Biochemist: This site on a TetR family transcriptional regulator from Mycobacteriaceae mixes exposed hydrophobic side chains with charged residues and polar loops. How does a minibinder cover the greasy parts while giving the polar groups partners?

The target is MAHNDIERKQVEDAIERLIAGNPLHTVGHHTVVALAKESGIHRTRLYEQYPDLISDFKQLAQQAISPKLIIATSFELAEARKRARDLAAENTRLRERIRTLSAVVTELSIEHGQNHVVRIRT

The starting binder is GLSEREIIRRVDELMDIAADVLDRPDELDPEELYDELERRVEAFVDEIDDDEDALRVGRRAEEIYIDEAPGEPLAEAIARAAYRIVEQRVARRQ

Computed backbone of the complex, before any changes:
Amino acid sequence: MAHNDIERKQVEDAIERLIAGNPLHTVGHHTVVALAKESGIHRTRLYEQYPDLISDFKQLAQQAISPKLIIATSFELAEARKRARDLAAENTRLRERIRTLSAVVTELSIEHGQNHVVRIRT
Amino acid sequence: GLSEREIIRRVDELMDIAADVLDRPDELDPEELYDELERRVEAFVDEIDDDEDALRVGRRAEEIYIDEAPGEPLAEAIARAAYRIVEQRVARRQ
Repeated sequence: MAHNDIERKQVEDAIERLIAGNPLHTVGHHTVVALAKESGIHRTRLYEQYPDLISDFKQLAQQAISPKLIIATSFELAEARKRARDLAAENTRLRERIRTLSAVVTELSIEHGQNHVVRIRT
Repeated sequence: GLSEREIIRRVDELMDIAADVLDRPDELDPEELYDELERRVEAFVDEIDDDEDALRVGRRAEEIYIDEAPGEPLAEAIARAAYRIVEQRVARRQ
């Protein structure tokens, strides 16, 4: 039996463990990074030697998506809230800067009017 | 700028950051998870001086990571968030 047959079986077994929810070497996410860790085969080599197994893995992983949507939605909500808070803070800073610059412009306009009046002084 | 080999290496590094965040213990709530991602991605972006290189690395990492995770909607969400953090960090450092 050729050496590559042993390695191919290692990748196949890792796919079965990940899809079945019984990982040995990872937390068990259905990603190619996790497949590389679970199988012990580098990501680049998986693509070069076992592109058919990567395709099969992606198809199987896609079928198991439903329970993971709640977690993903919770993360997306947390991101959206953080971004909204950051934008509100930025808006506040920009409004404060506009008020400051408006005051400076007003002061400069007063000084310009005073300096524009030419007077002869002794 | 960065060579193509350097871009590939940086893309792999950002993908590793995303994978590490995805692999975290279950004790992190969604806000803590986002804060950890943000902290790590911002530090990563600060290591790349050229703004266009940082954006290129972020976009390529997002595209590849999502393609590698069709059954993992959290991985997709993390990858998209990571690229938005890259964009925001680059914009703020001018």

Structural biologist: It lays its fourth helix against the target's A72, F75 and E76, and offers carboxylates to the target's K37, R43, K58, K68 and K82. All the structures and binding effects here are computed predictions, not measurements. Each mutant is compared with the parent, the best design up to that point.

Biochemist: Take A81N. The binder's A81 rests against the target's F75 and E79.

Structural biologist: Computed binding goes down, and the mutant has no reliable docked position. A larger, polar amide probably fits poorly where a methyl group meets an aromatic ring.

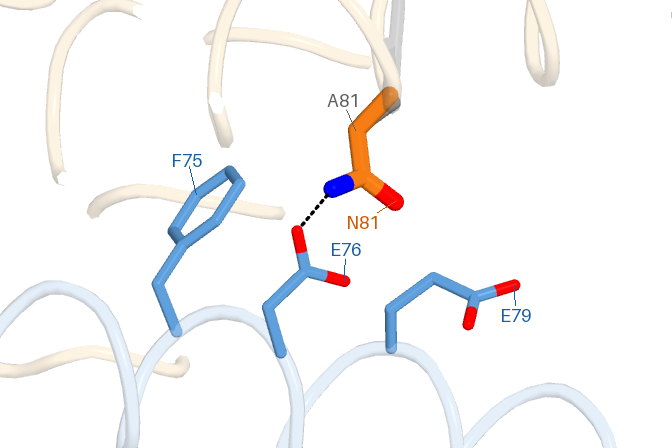
A81N beside the target's F75, E76 and E79, with the old side chain in gray, the new one in orange and target residues in blue. These views use one predicted model apiece and draw its polar contacts as dashes; some don't hold up in repeat predictions, and the text doesn't count them.

Biochemist: What about D23Y+A77M? D23 touches the target's V27 and forms a salt bridge with its K37, while A77 lies against its F75 and E76.

Structural biologist: It goes down in the prediction, with the docking uncertain. Tyrosine gives up the charge and methionine may crowd the helix contact, but I can't separate the two.

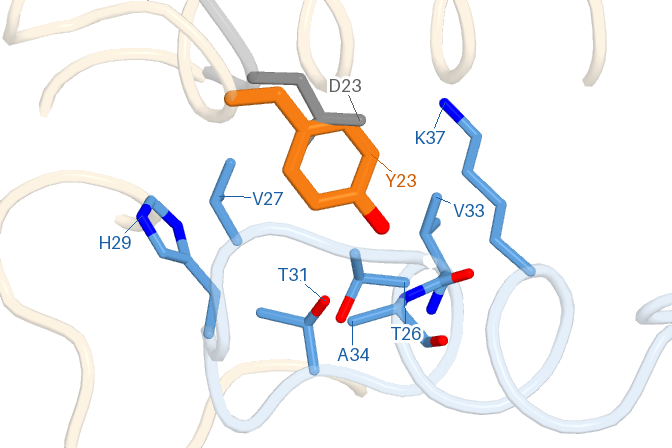
D23Y with the target's V27, H29 and K37 among its neighbors.

Biochemist: M15W+P73Y+A77Y brings in aromatic rings. Besides A77, it replaces M15, which meets the target's R43, and P73, which nestles among the target's I65, K68, L69 and A72.

Structural biologist: Computed binding goes down, and no placement is trustworthy. Any of these rings could be too large for its space.

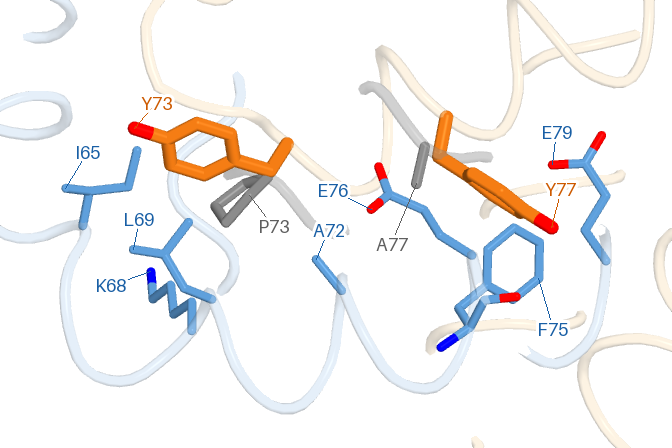
P73Y and A77Y, overlaid on the parent's pose, near the target's I65, L69, A72 and F75.

Biochemist: And P73F+L74M+A77K? Between those same two positions, L74 contacts the target's I71, A72 and F75.

Structural biologist: The model can't settle on a complex, and computed binding goes down. Reshaping so much of the fourth helix may spoil its fit to the hydrophobic patch.

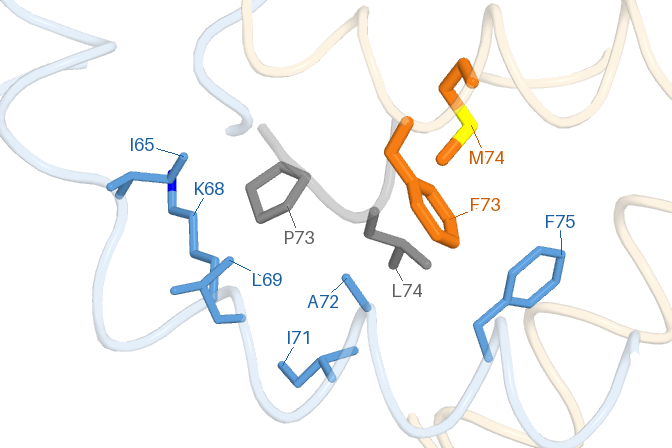
P73F and L74M, overlaid on the parent's pose, near the target's L69, I71, A72 and F75.

Biochemist: D12R+A77L alters the alanine beside the target's F75 and reverses the charge of D12, which pairs with the target's R43.

Structural biologist: Down goes computed binding, without a dependable pose. Arginine facing arginine should repel, though the leucine's bulk could also be responsible.

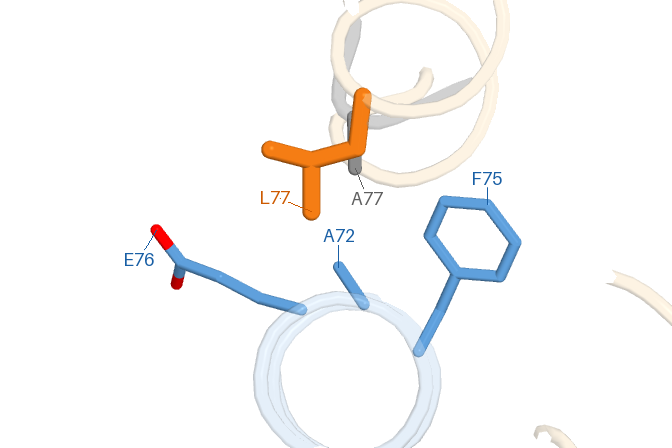
A77L beside the target's A72, F75 and E76.

Biochemist: Consider D12W+L22Y+A81K. We know the partners of D12 and A81. L22 leans on the target's H29 and hydrogen-bonds to it through the backbone.

Structural biologist: Computed binding goes down, and the arrangement is unresolved. Losing the R43 salt bridge and putting lysine beside the target's F75 are both plausible costs. The tyrosine can't be judged from this.

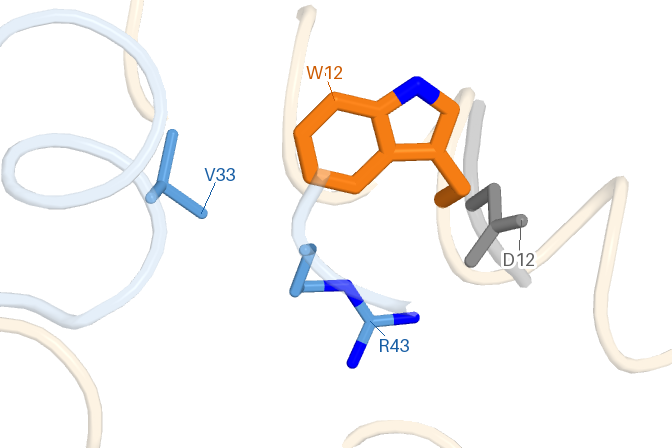
D12W, overlaid on the parent's pose, near the target's V33 and R43.

Biochemist: What happens with D67N+E68Y? D67 has a salt bridge and a backbone hydrogen bond to the target's K58. E68 pairs with the target's R43, and both touches and hydrogen-bonds to its Y47 and V32, the latter backbone to backbone.

Structural biologist: Predicted binding goes down, with no convincing complex. Both carboxylates disappear from in front of basic residues, which likely undermines this polar network.

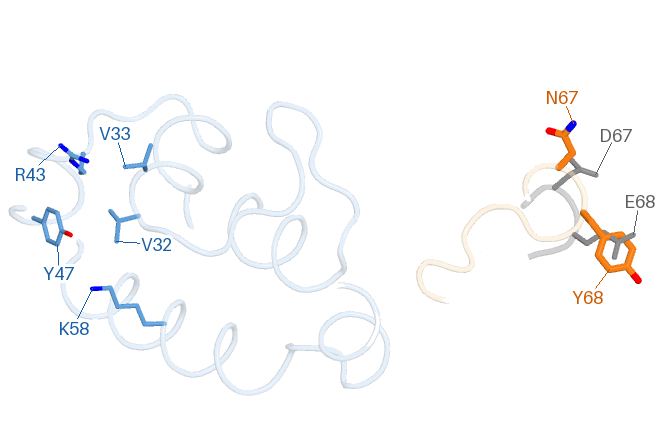
E68Y and D67N with the target's V32, R43, Y47 and K58.

Biochemist: How about A19G+L22Y+V57I? A19 touches the target's V33, L22 its H29, and V57 has no regular partner on the target.

Structural biologist: Computed binding holds about level, so the parent stays. Y22 still meets H29, but neither G19 nor I57 keeps in touch with the target, and the binder's E72 loses its H29 contact. Tyrosine seems tolerable at 22, though opposing effects could be cancelling.

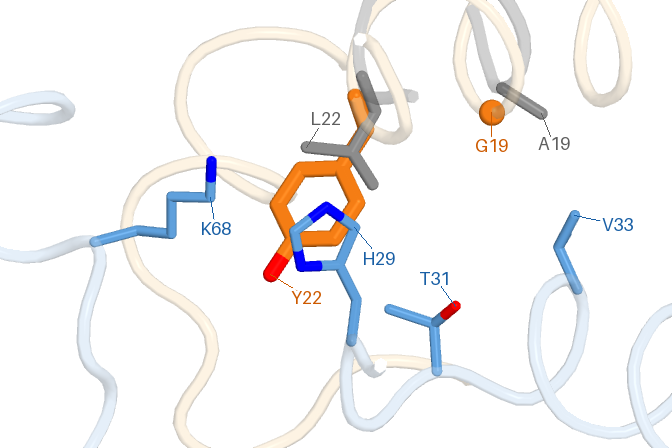
L22Y and A19G near the target's H29, T31, V33 and K68.

Biochemist: In L74K+A77M+R84K, L74 and A77 both border the target's F75, and R84 has a salt bridge to its E79.

Structural biologist: Computed binding goes down, and the binder's position is in doubt. I suspect the charge placed in the hydrophobic patch at 74. However, every mutant enlarging A77 has lost ground too, always alongside other changes.

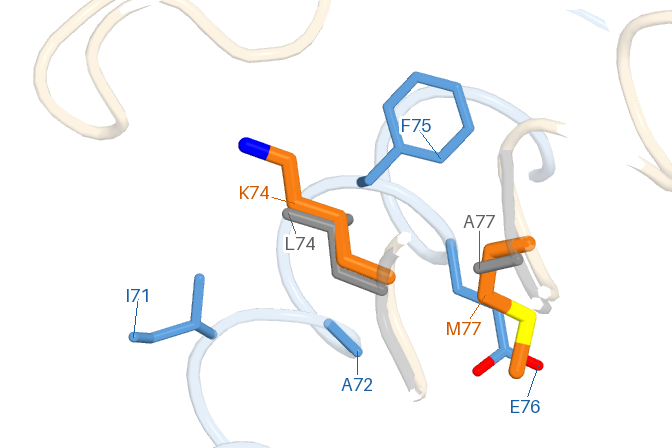
A77M and L74K against the target's I71, A72, F75 and E76.

Biochemist: Then L22Y+P25S? L22 sits on the target's H29, and P25 makes no lasting target contact.

Structural biologist: Computed binding goes up, and this becomes the parent. Y22 spans the target's H29 and K68, and S25 hydrogen-bonds to that lysine. The binder's D26 gains a salt bridge to K68 and its L74 a contact, while its E72 gives up its K68 bridge and H29 contact. The lysine seems better surrounded, but the credit belongs to the pair.

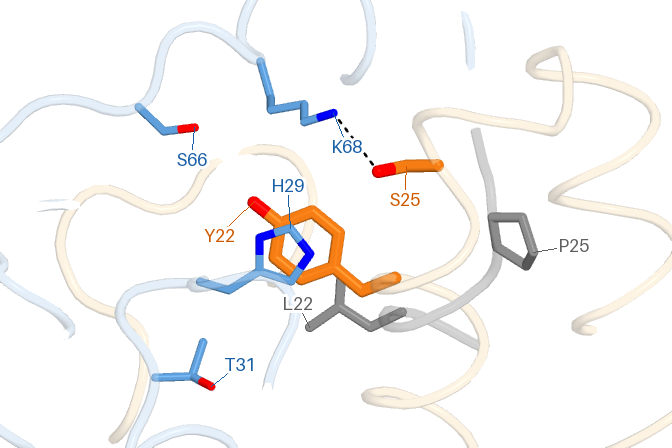
L22Y and P25S with the target's H29, T31, S66 and K68.

Biochemist: What does A19E do, where the alanine touches the target's V33?

Structural biologist: It makes computed binding go up, and it is carried forward. E19 keeps V33 and both touches and hydrogen-bonds to the target's T31. Its methylenes probably supply nonpolar contact while its tip reaches a polar partner. The gain comes even though the binder's R84 now lies near the target's like-charged R83.

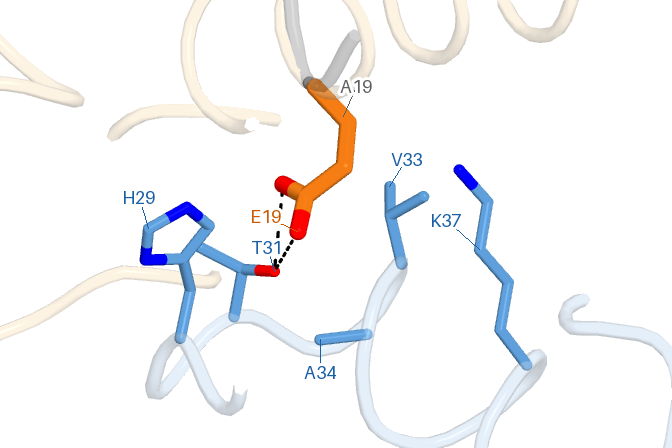
A19E among the target's H29, T31, V33, A34 and K37.

Biochemist: And L37I? The binder's L37 only grazes the target's F75.

Structural biologist: Computed binding is essentially unchanged, so leucine stays. I37 meets F75 more fully, but the binder's A81 loses the target's E79, perhaps an even trade.

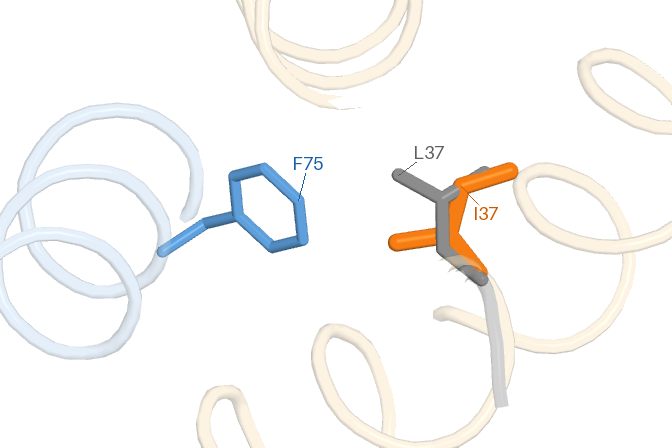
L37I beside the target's F75.

Biochemist: Take E19A+R24A+S25Y. E19 engages the target's T31 and V33, R24 has no consistent partner there, and S25 hydrogen-bonds to the target's K68.

Structural biologist: Computed binding goes down. Neither alanine holds a target contact, and Y25 lies against the target's K68 and I71 without the hydrogen bond. The binder's D26 loses its K68 bridge, M15 loses the target's V33, and A81 the target's E79. Undoing A19E likely contributes, and the ring's added contact doesn't rescue the mutant.

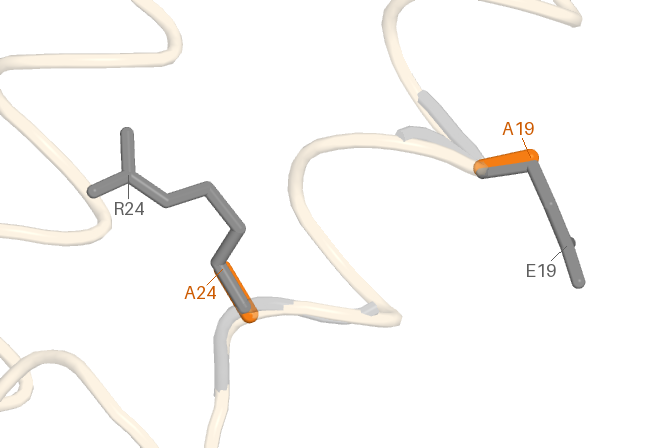
E19A and R24A, with the parent overlaid on the mutant's pose and no target residue near enough to draw.

Biochemist: E72D shortens a loop side chain by one methylene. E72 lies against the target's H30 and hydrogen-bonds to its backbone.

Structural biologist: Computed binding goes down sharply. D72 loses H30 and merely brushes the target's S66 and K68. The charge is the same, so reach is the likely issue.

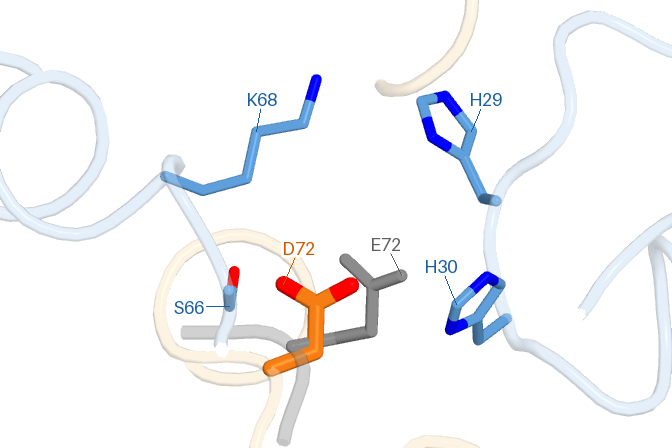
E72D near the target's H29, H30, S66 and K68.

Biochemist: What of E19Q+L33F+R84Y? E19 holds the target's T31 and V33, and L33 touches its F75. R84 bridges to its E79 while lying against its R83.

Structural biologist: Computed binding goes down by a wide margin. Q19 keeps the same contacts, and F33 adds the target's I71. Y84 stays against R83 but loses the salt bridge, and the binder's Y22 loses its backbone hydrogen bond to the target's H29. Those polar losses may outweigh the extra contact, though no single change is isolated.

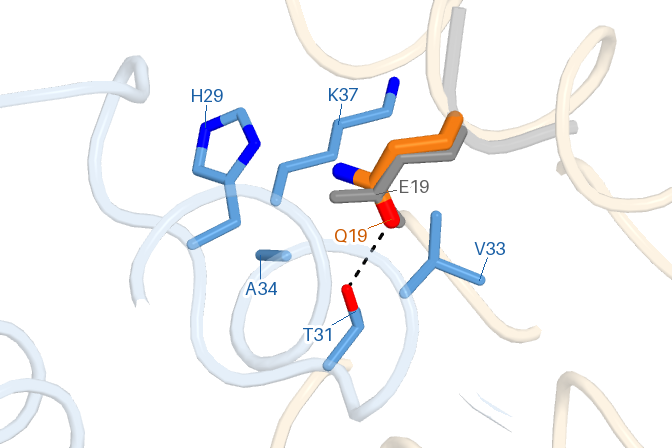
E19Q with the target's H29, T31, V33, A34 and K37.

Biochemist: How does M15I+E31D+G71N fare? M15 contacts the target's V33 and R43, E31 skims its A78, and G71 has only faint contact with its A61, Q62, A64 and S66.

Structural biologist: Computed binding goes up, and all three changes enter the parent. N71 hydrogen-bonds to the target's S66 and to the backbone of its A61 and A64, and touches its Q62 and S66. I15 and D31 make only light contact. The binder's Y65 shifts from the target's V33 to T31, P73 gains the target's P67, and P70 loses its Q62. An amide suits exposed backbone, so N71 is the likeliest contributor, but it is never tested alone.

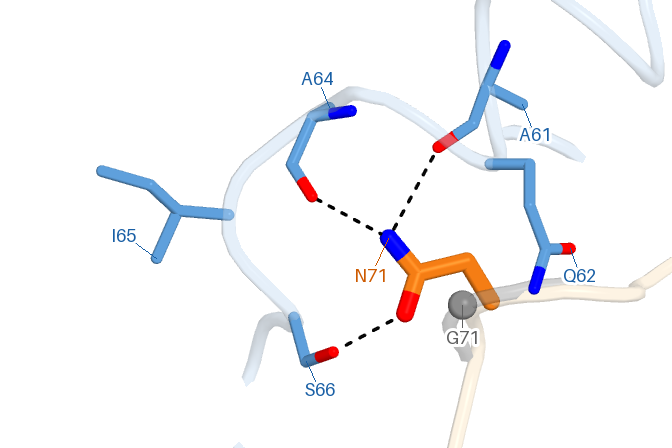
G71N beside the target's A61, Q62, A64, I65 and S66.

Biochemist: And Y83F? The binder's Y83 has no sustained contact with the target.

Structural biologist: Computed binding goes down steeply, so tyrosine stays. F83 doesn't engage the target either. Elsewhere, the binder's D23 and D67 lose their salt bridges to the target's K37 and K58, and Y65 loses the target's T31. In exchange, I15 meets the target's V33, P30 its F75, and D67 gains a backbone hydrogen bond to K58. The contacts don't explain why a hydroxyl matters so much; it may support the binder's own fold.

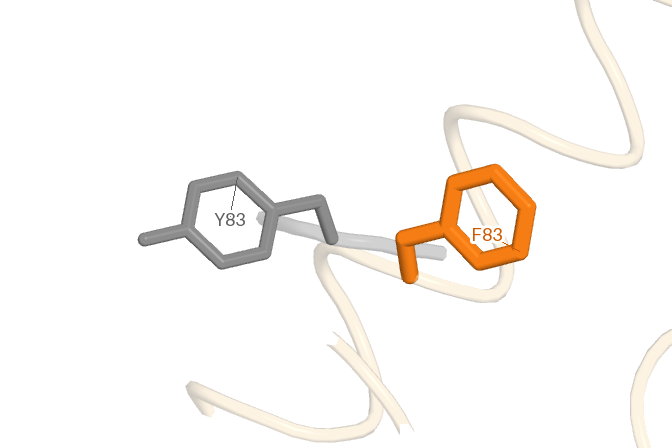
Y83F, with no target residue near enough to draw.

Biochemist: Which design comes out best overall?

Structural biologist: The one carrying M15I+A19E+L22Y+P25S+E31D+G71N. Its computed binding is far above the start's, and its interface is confidently predicted.

Its sequence is GLSEREIIRRVDELIDIAEDVYDRSDELDPDELYDELERRVEAFVDEIDDDEDALRVGRRAEEIYIDEAPNEPLAEAIARAAYRIVEQRVARRQ

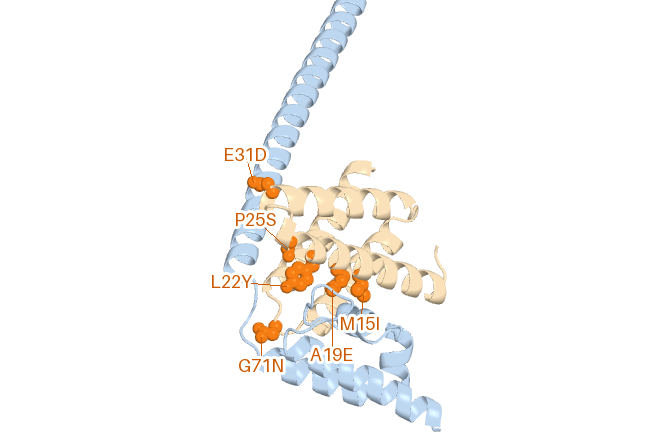
The final complex, with the target in pale blue, the binder in pale orange and side chains that differ from the start as orange spheres.

Biochemist: So what does this target want from a binder?

Structural biologist: The predictions favor a close hydrophobic fit around the target's F75, supplied by the binder's L33, Y34, L74 and I78, with small alanines at 77 and 81 and proline at 73 alongside. They favor charge pairing around that patch: the binder's D12 and E68 with the target's R43, D20 and D23 with K37, D26 with K68, D67 with K58, E38 with K82, and R84 with E79.

At the target's loops, they favor polar side chains of the right length. The binder's glutamates at 19 and 72 reach the target's T31 and H30, each backed by a single-change comparison. With support only from combined changes, its Y22 and S25 meet the target's K68, and N71 meets the backbone near the target's A64.

They argue against shortening the binder's E72, putting asparagine at 81 or removing the hydroxyl of Y83. Less certainly, they also argue against adding bulk or charge at 73, 74 and 77, or giving up salt bridges for aromatic contact.